Antibody Fv design against elongation factor P

Target, elongation factor P from asterids: MEPDTYSQLEVPRHLFGESLVYLQDDMKVTVQLYDERPMSVSIPNRVTCTVAEAAQALKGSGPTPYKKVLLDNGLTVQVPAHIFAGDKIIVSTSDNSYVGRA

Starting Fv: VH: EVQLQESGPGLVQPSQSLSITCTVSGFSGSIPFLHWVRQSPGKGLEWLGVIIPLSIKSYNAAFISRLSISKDNSKSQVFFKMNSLQTNDTAIYFCVRELGPYVPFKYWGQGTLVTVSA VL: DVLMTQTPLSLPVSLGDQASISCRSSQTLLDSDGNNLLEWYLQKPGQSPKLLIYKASNLKSGVPDRFSGSGSGTDFTLKISRVEAADLGVYYCFQSNDISPTFGGGTKLEIK

Predicted complex (target, then binder):
Amino acid sequence: MEPDTYSQLEVPRHLFGESLVYLQDDMKVTVQLYDERPMSVSIPNRVTCTVAEAAQALKGSGPTPYKKVLLDNGLTVQVPAHIFAGDKIIVSTSDNSYVGRA
Amino acid sequence: EVQLQESGPGLVQPSQSLSITCTVSGFSGSIPFLHWVRQSPGKGLEWLGVIIPLSIKSYNAAFISRLSISKDNSKSQVFFKMNSLQTNDTAIYFCVRELGPYVPFKYWGQGTLVTVSA
Amino acid sequence: DVLMTQTPLSLPVSLGDQASISCRSSQTLLDSDGNNLLEWYLQKPGQSPKLLIYKASNLKSGVPDRFSGSGSGTDFTLKISRVEAADLGVYYCFQSNDISPTFGGGTKLEIK
């Protein structure tokens, strides 16, 4: 795997905006430069995340095919009920949604 | 349970460098967000900097010329180095973990006292 | 940098009193999602700071409901409805809406 984002380039964290939560070591990111300064960054549209906490389905909520879980990166996403802590899932970074199991 | 432990030199002479290691236990893989905060009697709490995935760093502007933060995910360790210490750098130094932008500083180390004295 | 100004610096109280601590920021702490990225911490002697409130008004699990946080934008308040001995210590507000997070100067809650 080739890191093409930065080995010697300092990228300000604010350029990631809300995408900051998805950053992982070894992730490939795209950095746009102007006069050798970072101007914008982009991350992959889909990333694999690990579930940190998964609550049990709520009683009396009716048929609920999805539940909220907390990921290791602090993000909360809705996932199918069969997803548990420790599972790896694929998340769409554009809308913070569950895509599937990894 | 995530736990953080600082290991530092205790006593340092003026103009010398400070090195502190933060060891993260109860966590495996890439260290996501780890901050350094210090506390001095006269100034209270000061945020010093952060290292995040891809070894991206952000430093407090007052310290940027003499501060370096690095990490080794295989050892679950984050390294804090600050050069050119003066007596007013005497403080308790903490490593602190954040999960993400909406999850605050939940995990604090116990802190390590660093005294800068001739 | 976002300047965080806490008042008062020292707040002497009797047990059972209501306490109110103010935190003012030099820039808005409201993010694009409508969240105020303002936290309150309590530090007791010899301990690391402990989170009490996040996003200005949300109590951390286990924090008694006599604590409340309010405010938006640049003006925030922490209230304790009835102070107990366990509430004594130094309170810090903290913002994480800017590139460099900053703490307020602290408010010492102490017995008068």
């Amino acid at each position: 795997m080739e890191p093409d984002t930065y080995s010697q380039l300092e990228v300000p964290r604010h350029l990631f905006g809300e995408s900051l939560v998805y950053l992982q070591d070894d992730m490939k990111v795209t950095v746009q430069l102007y006069d050798e300064r970072p101007m914008s960054v982009s991350i992959p549209n889909r990333v694999t995340c690990t579930v940190a906490e998964a609550a049990q389905a709520l009683k009396g909520s009716g048929p609920t095919p999805y539940k909220k879980v907390l990921l290791d990166n602090g993000l909360t996403v809705q996932v199918p009920a069969h997803i548990f802590a420790g599972d790896k899932i694929i998340v769409s970074t554009s809308d913070n949604s569950y895509v599937g199991r990894a | 349970e995530v736990q953080l432990q600082e290991s530092g030199p205790g006593l340092v002479q003026p103009s010398q460098s400070l090195s502190i290691t933060c060891t993260v236990s109860g966590f495996s893989g890439s260290i996501p967000f780890l901050h350094w905060v210090r506390q001095s009697p006269g100034k209270g709490l000061e945020w010093l900097g952060v290292i995040i995935p891809l070894s991206i760093k952000s430093y407090n502007a007052a310290f940027i010329s003499r501060l370096s933060i690095s990490k080794d995910n295989s050892k679950s360790q984050v390294f804090f180095k600050m050069n050119s210490l003066q007596t007013n750098d005497t403080a308790i130094y903490f490593c602190v973990r954040e999960l993400g932008p909406y999850v605050p500083f939940k995990y604090w180390g116990q802190g390590t006292l660093v005294t800068v004295s001739a | 940098d976002v300047l965080m100004t806490q008042t008062p610096l020292s707040l002497p109280v009797s047990l059972g009193d209501q306490a109110s601590i103010s935190c003012r920021s030099s820039q808005t702490l409201l993010d694009s999602d409508g969240n105020n990225l303002l936290e309150w911490y309590l530090q007791k002697p010899g301990q690391s700071p402990k989170l009490l409130i996040y996003k200005a008004s949300n109590l951390k699990s286990g924090v008694p409901d006599r604590f409340s946080g309010s405010g938006s934008g640049t003006d925030f308040t922490l209230k304790i409805s009835r102070v107990e001995a366990a509430d004594l210590g130094v309170y810090y507000c903290f913002q994480s809406n800017d590139i460099s997070p900053t703490f307020g100067g602290g408010t010492k809650l102490e017995i008068k």

The site combines a hydrophobic patch (F16, L20, V21, L23), the charged R13 and E18 beside it, and a loop carrying Q24 and D25. The L70 to G74 stretch and E53 lie nearby. Binder residues are marked VH or VL, unmarked residues are the target's, and numbering is sequential along each chain.

At the start, VH S30, L54, K71 and N73 make polar contacts with the target's D25, while VH F33, P53, I56 and P101 cover the hydrophobic patch. All structures and outcomes here are computed rather than measured, so real binding may differ.

1. VH S55N changes a CDR-H2 serine that only grazes D25. The candidate ranks about level with the starting design, and the mutation is not kept. Asparagine is just as marginal a contact, and a new one between VH P53 and D25 brings no evident gain.

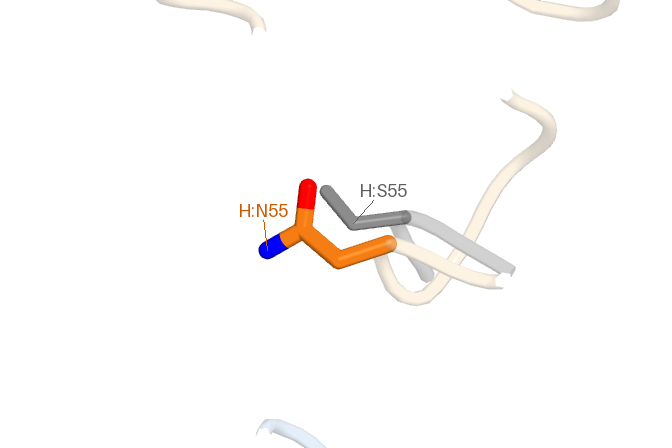
VH S55N, with the old side chain gray and the new one orange; target residues, blue in close-ups, are too distant to be drawn here. Throughout, dashed lines are the polar contacts of just the one model drawn; a bond that most other predictions lack is treated as absent in the text.

2. VH F33Q/L54A replaces a CDR-H1 ring resting on L20 and a CDR-H2 leucine that lies against D25 and V29, its backbone hydrogen-bonded to D25. The pair is computed to be unfavorable and is dropped. No reliable binding pose emerges. Lost hydrophobic surface is a plausible cause, but the two effects cannot be separated.

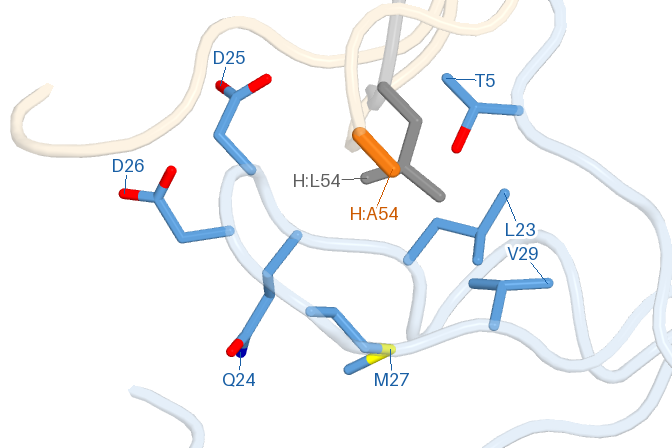
VH L54A beside target residues L23 to M27 and V29.

3. VH L54S changes only that leucine next to D25 and V29. It ranks lower, so leucine stays. The pose is again uncertain. Serine could still make a backbone hydrogen bond, which suggests that the position also needs a side chain long enough to lie along the target loop.

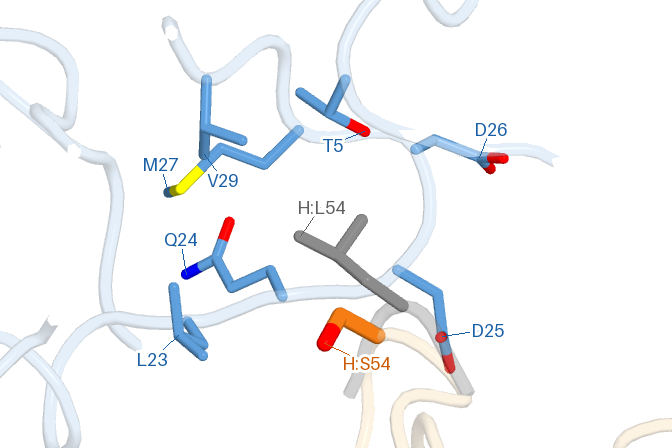
VH L54S, laid onto the earlier design's pose, near target L23, D25, M27 and V29.

4. VH I56T alters the CDR-H2 isoleucine that touches F16. The mutation is predicted to be damaging and is discarded. The Fv cannot be placed with confidence. Threonine keeps the branched shape but is smaller and more polar, probably a poorer partner for a phenyl ring.

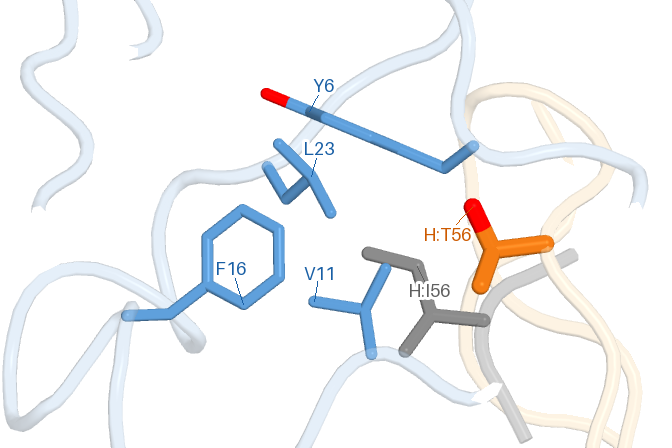
VH I56T with target Y6, V11, F16 and L23.

5. VH S58D/Y102R changes a CDR-H2 serine that brushes R13 and a CDR-H3 tyrosine that scarcely reaches E18. The candidate ranks higher and becomes the best design so far. VH D58 forms a salt bridge with R13, and VH R102 forms one with E18. R13 also gains contact with VH V50 and a hydrogen bond to the VL I99 backbone. Matching the target's charges likely explains the gain, though neither mutation is tested alone.

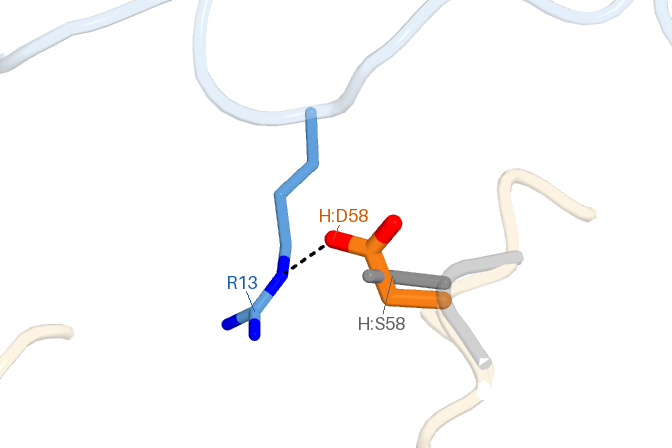
VH S58D with target R13.

6. VH V103T and VL D31Y replace residues in CDR-H3 and CDR-L1 that have no consistent target contact. Together they are computed to be favorable, and both are kept. VL Y31 hydrogen-bonds to E18 and VH T103 just reaches G74, while VH V50 leaves R13. The new bond may help, as may removing a negative charge near E18, but each mutation's share is unknown.

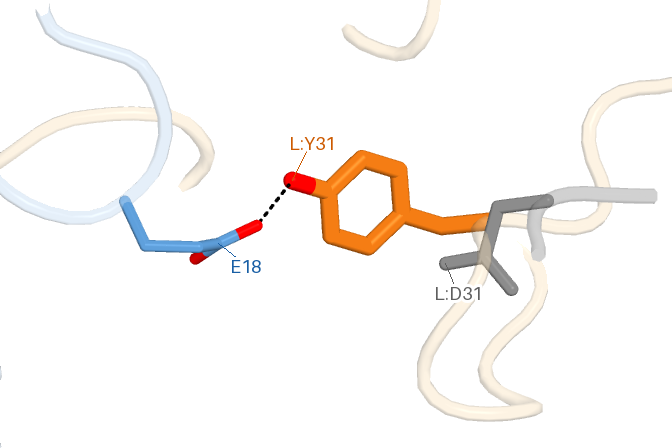
VL D31Y with target E18.

7. VH P101V exchanges the CDR-H3 proline seated on L20 and V21. It ranks below the best design so far and is set aside. Valine touches the same residues, although VH L54 loses contact with L23. The local contacts do not explain the drop; proline may hold the loop in a useful shape.

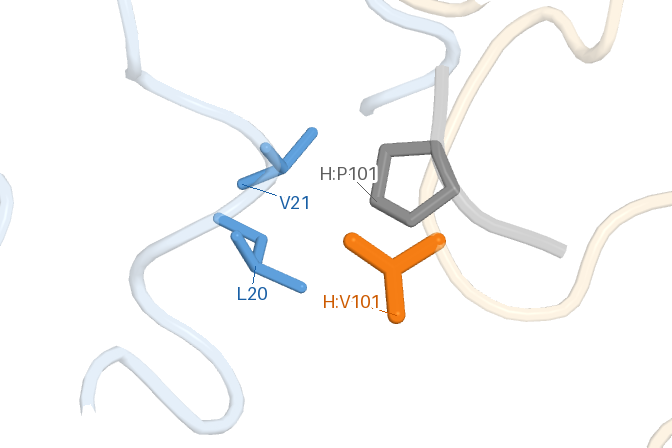
VH P101V with target L20 and V21.

8. VH G29L/L54K changes a CDR-H1 glycine with no lasting contact and the leucine now lying against L23, D25 and V29. The pair is predicted to be advantageous and is carried forward. VH K54 keeps the L23 and D25 contacts, trades V29 for M27, and hydrogen-bonds to the backbones of D25 and M27. VH L29 only skims D25, but VH S30 gains a main-chain bond with D25, and VH I31 meets Q24 and D72. Unlike alanine or serine, lysine plausibly preserves leucine's reach while adding a polar tip. A shift in CDR-H1 could also account for the gain.

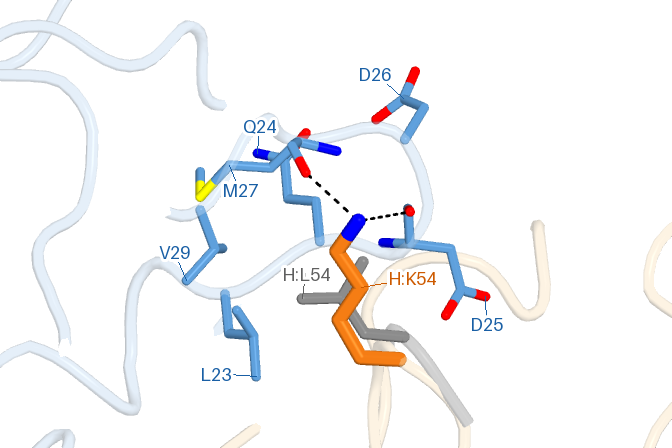
VH L54K beside target residues L23 to M27 and V29.

9. VH P32N replaces a CDR-H1 proline that makes no stable contact with the target. This candidate ranks higher and is the new best design so far. VH N32 hydrogen-bonds to the D72 backbone, VH G100 gains a main-chain bond with the target's N73, and VH I56 reaches R13. The amide supplies a donor that proline lacks and probably helps anchor this second target loop.

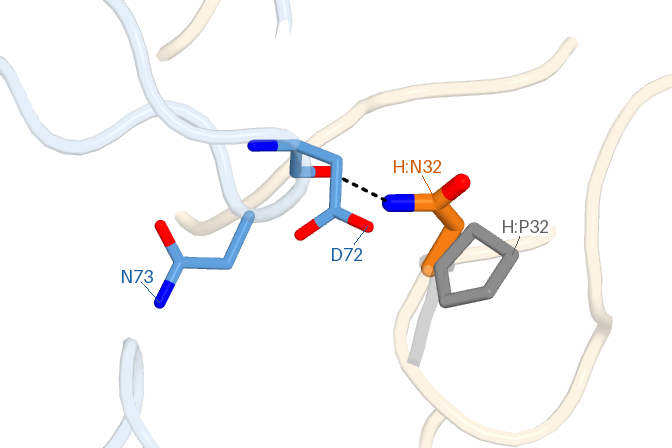
VH P32N with target D72 and N73.

10. VH P53M/L99F changes the CDR-H2 proline nestled against L23, Q24 and D25, and a CDR-H3 leucine touching G74. The pair is computed to be strongly unfavorable and is not kept. VH M53 retains the proline's partners, VH F99 adds L70 and D72, and further contacts appear elsewhere. However, VH K54 loses L23 and its hydrogen bonds with D25. The larger side chains may be displacing interactions that matter more than those they add.

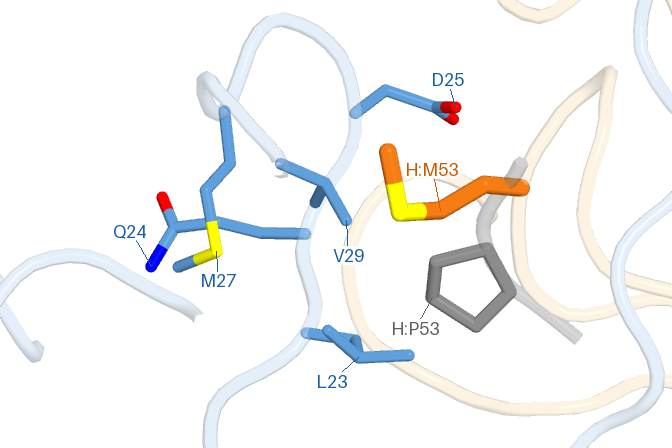
VH P53M with target L23, Q24, D25, M27 and V29.

11. VH N32P/T103V restores two starting residues, removing the asparagine bonded to the D72 backbone and a threonine that now rests on G74. It ranks far lower, and both reversions are rejected. VH P32 has no steady partner, VH V103 hardly meets G74, and the bond between VH G100 and target N73 disappears. This agrees with candidate 9 on the value of VH N32; the threonine may contribute too.

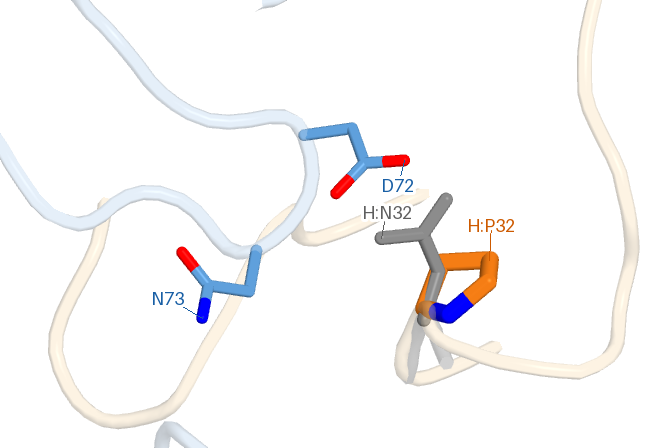
VH N32P with target D72 and N73.

12. VH I52W/I56Q replaces two CDR-H2 isoleucines that contact R13, the second also touching F16. The combination is predicted to be severely damaging and is dropped. There is no dependable pose to interpret. Tryptophan may be too bulky, and glutamine, like threonine earlier, may be too polar beside F16.

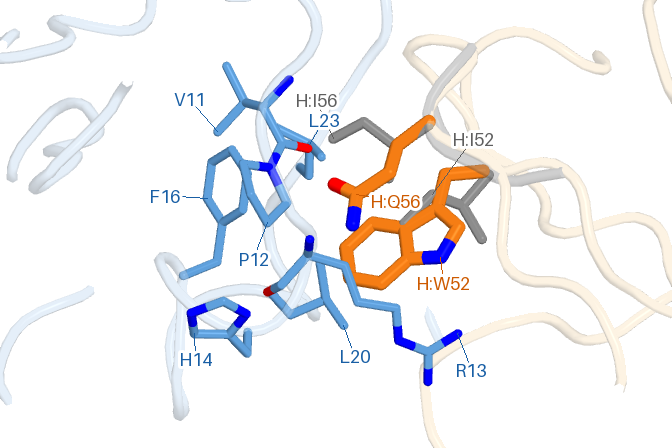
VH I52W/I56Q, laid onto the earlier design's pose, near target R13, F16, L20 and L23.

13. VH L99H/P101S alters the CDR-H3 leucine on G74 and the proline on L20 and V21. The candidate ranks much lower and is discarded. VH H99 touches target N73 and bonds to the G74 backbone, while VH S101 keeps only L20. The VH R102 salt bridge to E18 is lost, as are the hydrogen bonds from VH N32 and G100. A looser CDR-H3 would fit both this result and candidate 7, although histidine may share the blame.

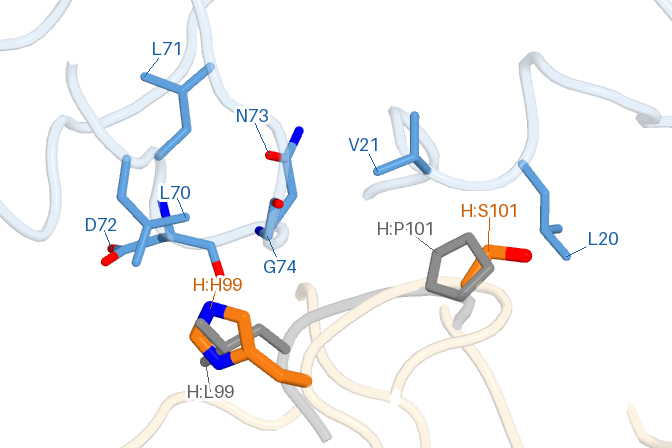
VH L99H/P101S with target L20, V21 and L70 to G74.

14. VH I31G removes the CDR-H1 side chain that spans Q24 and D72. It is computed to be unfavorable, so isoleucine remains. Glycine makes only glancing contact with L23 and Q24, and VH N32 loses its bond to D72. Isoleucine probably fills the space between the two target loops and steadies its neighbor.

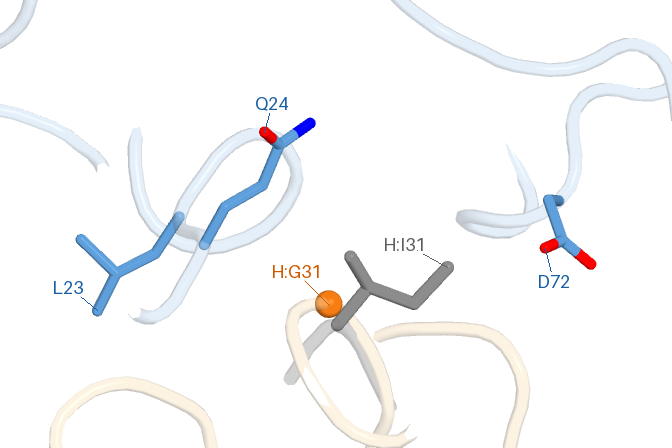
VH I31G with target L23, Q24 and D72.

15. VH I52F/P53F puts aromatic rings in place of the isoleucine against R13 and the proline against L23, Q24 and D25. It ranks far below the best design so far and is not adopted. No trustworthy pose is found. As in candidates 10 and 12, added bulk in this part of CDR-H2 may prevent a close fit.

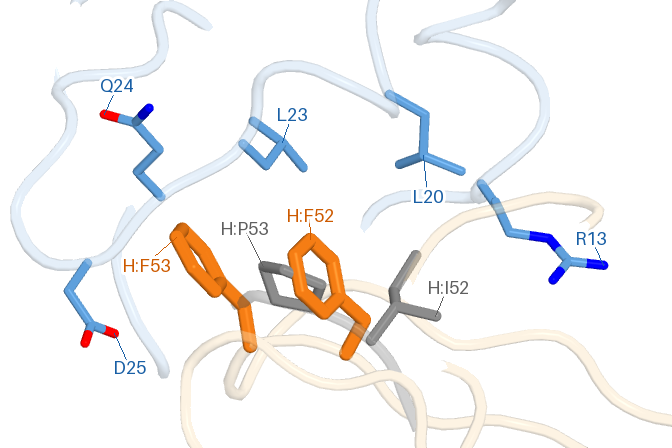
VH I52F/P53F with target R13, L20, L23, Q24 and D25.

The best design overall is candidate 9, which carries VH G29L/P32N/L54K/S58D/Y102R/V103T and VL D31Y. It ranks far higher than the start, and its interface is predicted with confidence.

Final Fv: VH: EVQLQESGPGLVQPSQSLSITCTVSGFSLSINFLHWVRQSPGKGLEWLGVIIPKSIKDYNAAFISRLSISKDNSKSQVFFKMNSLQTNDTAIYFCVRELGPRTPFKYWGQGTLVTVSA VL: DVLMTQTPLSLPVSLGDQASISCRSSQTLLYSDGNNLLEWYLQKPGQSPKLLIYKASNLKSGVPDRFSGSGSGTDFTLKISRVEAADLGVYYCFQSNDISPTFGGGTKLEIK

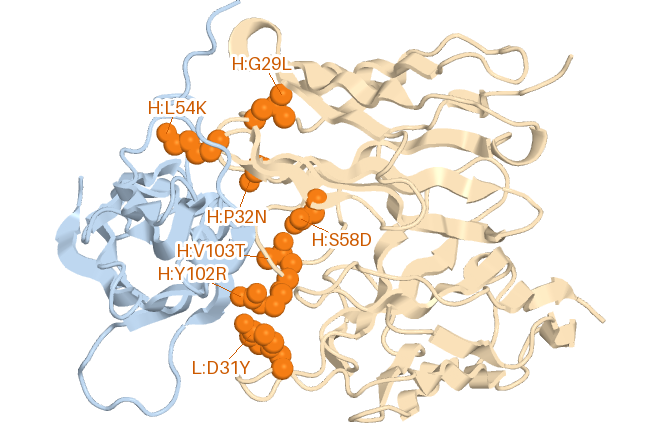
The final complex, with the target pale blue, the binder pale orange and side chains that differ from the start as orange spheres.

The predictions favor a binder that covers the hydrophobic patch and matches the polar groups around it. That means nonpolar side chains at VH F33 on L20 and VH I56 on F16, with compact prolines at VH 53 and 101. Around them, VH D58 pairs with R13, VH R102 and VL Y31 with E18, and VH K106 with E53, while framework VH K71 and VH N73 hold D25. The exposed loop backbones suit hydrogen-bond donors: a long lysine at VH 54 for D25 and M27, and asparagine at VH 32 for D72, supported by VH I31.

The predictions disfavor short side chains at VH 31 and 54, polar ones at VH 56, a return to proline at VH 32, and replacing VH P101. Extra bulk at VH 52 and 53 also looks costly, though it is tested only in pairs. Added contacts are not expected to help when they cost the hydrogen bonds to the D25 and D72 loops.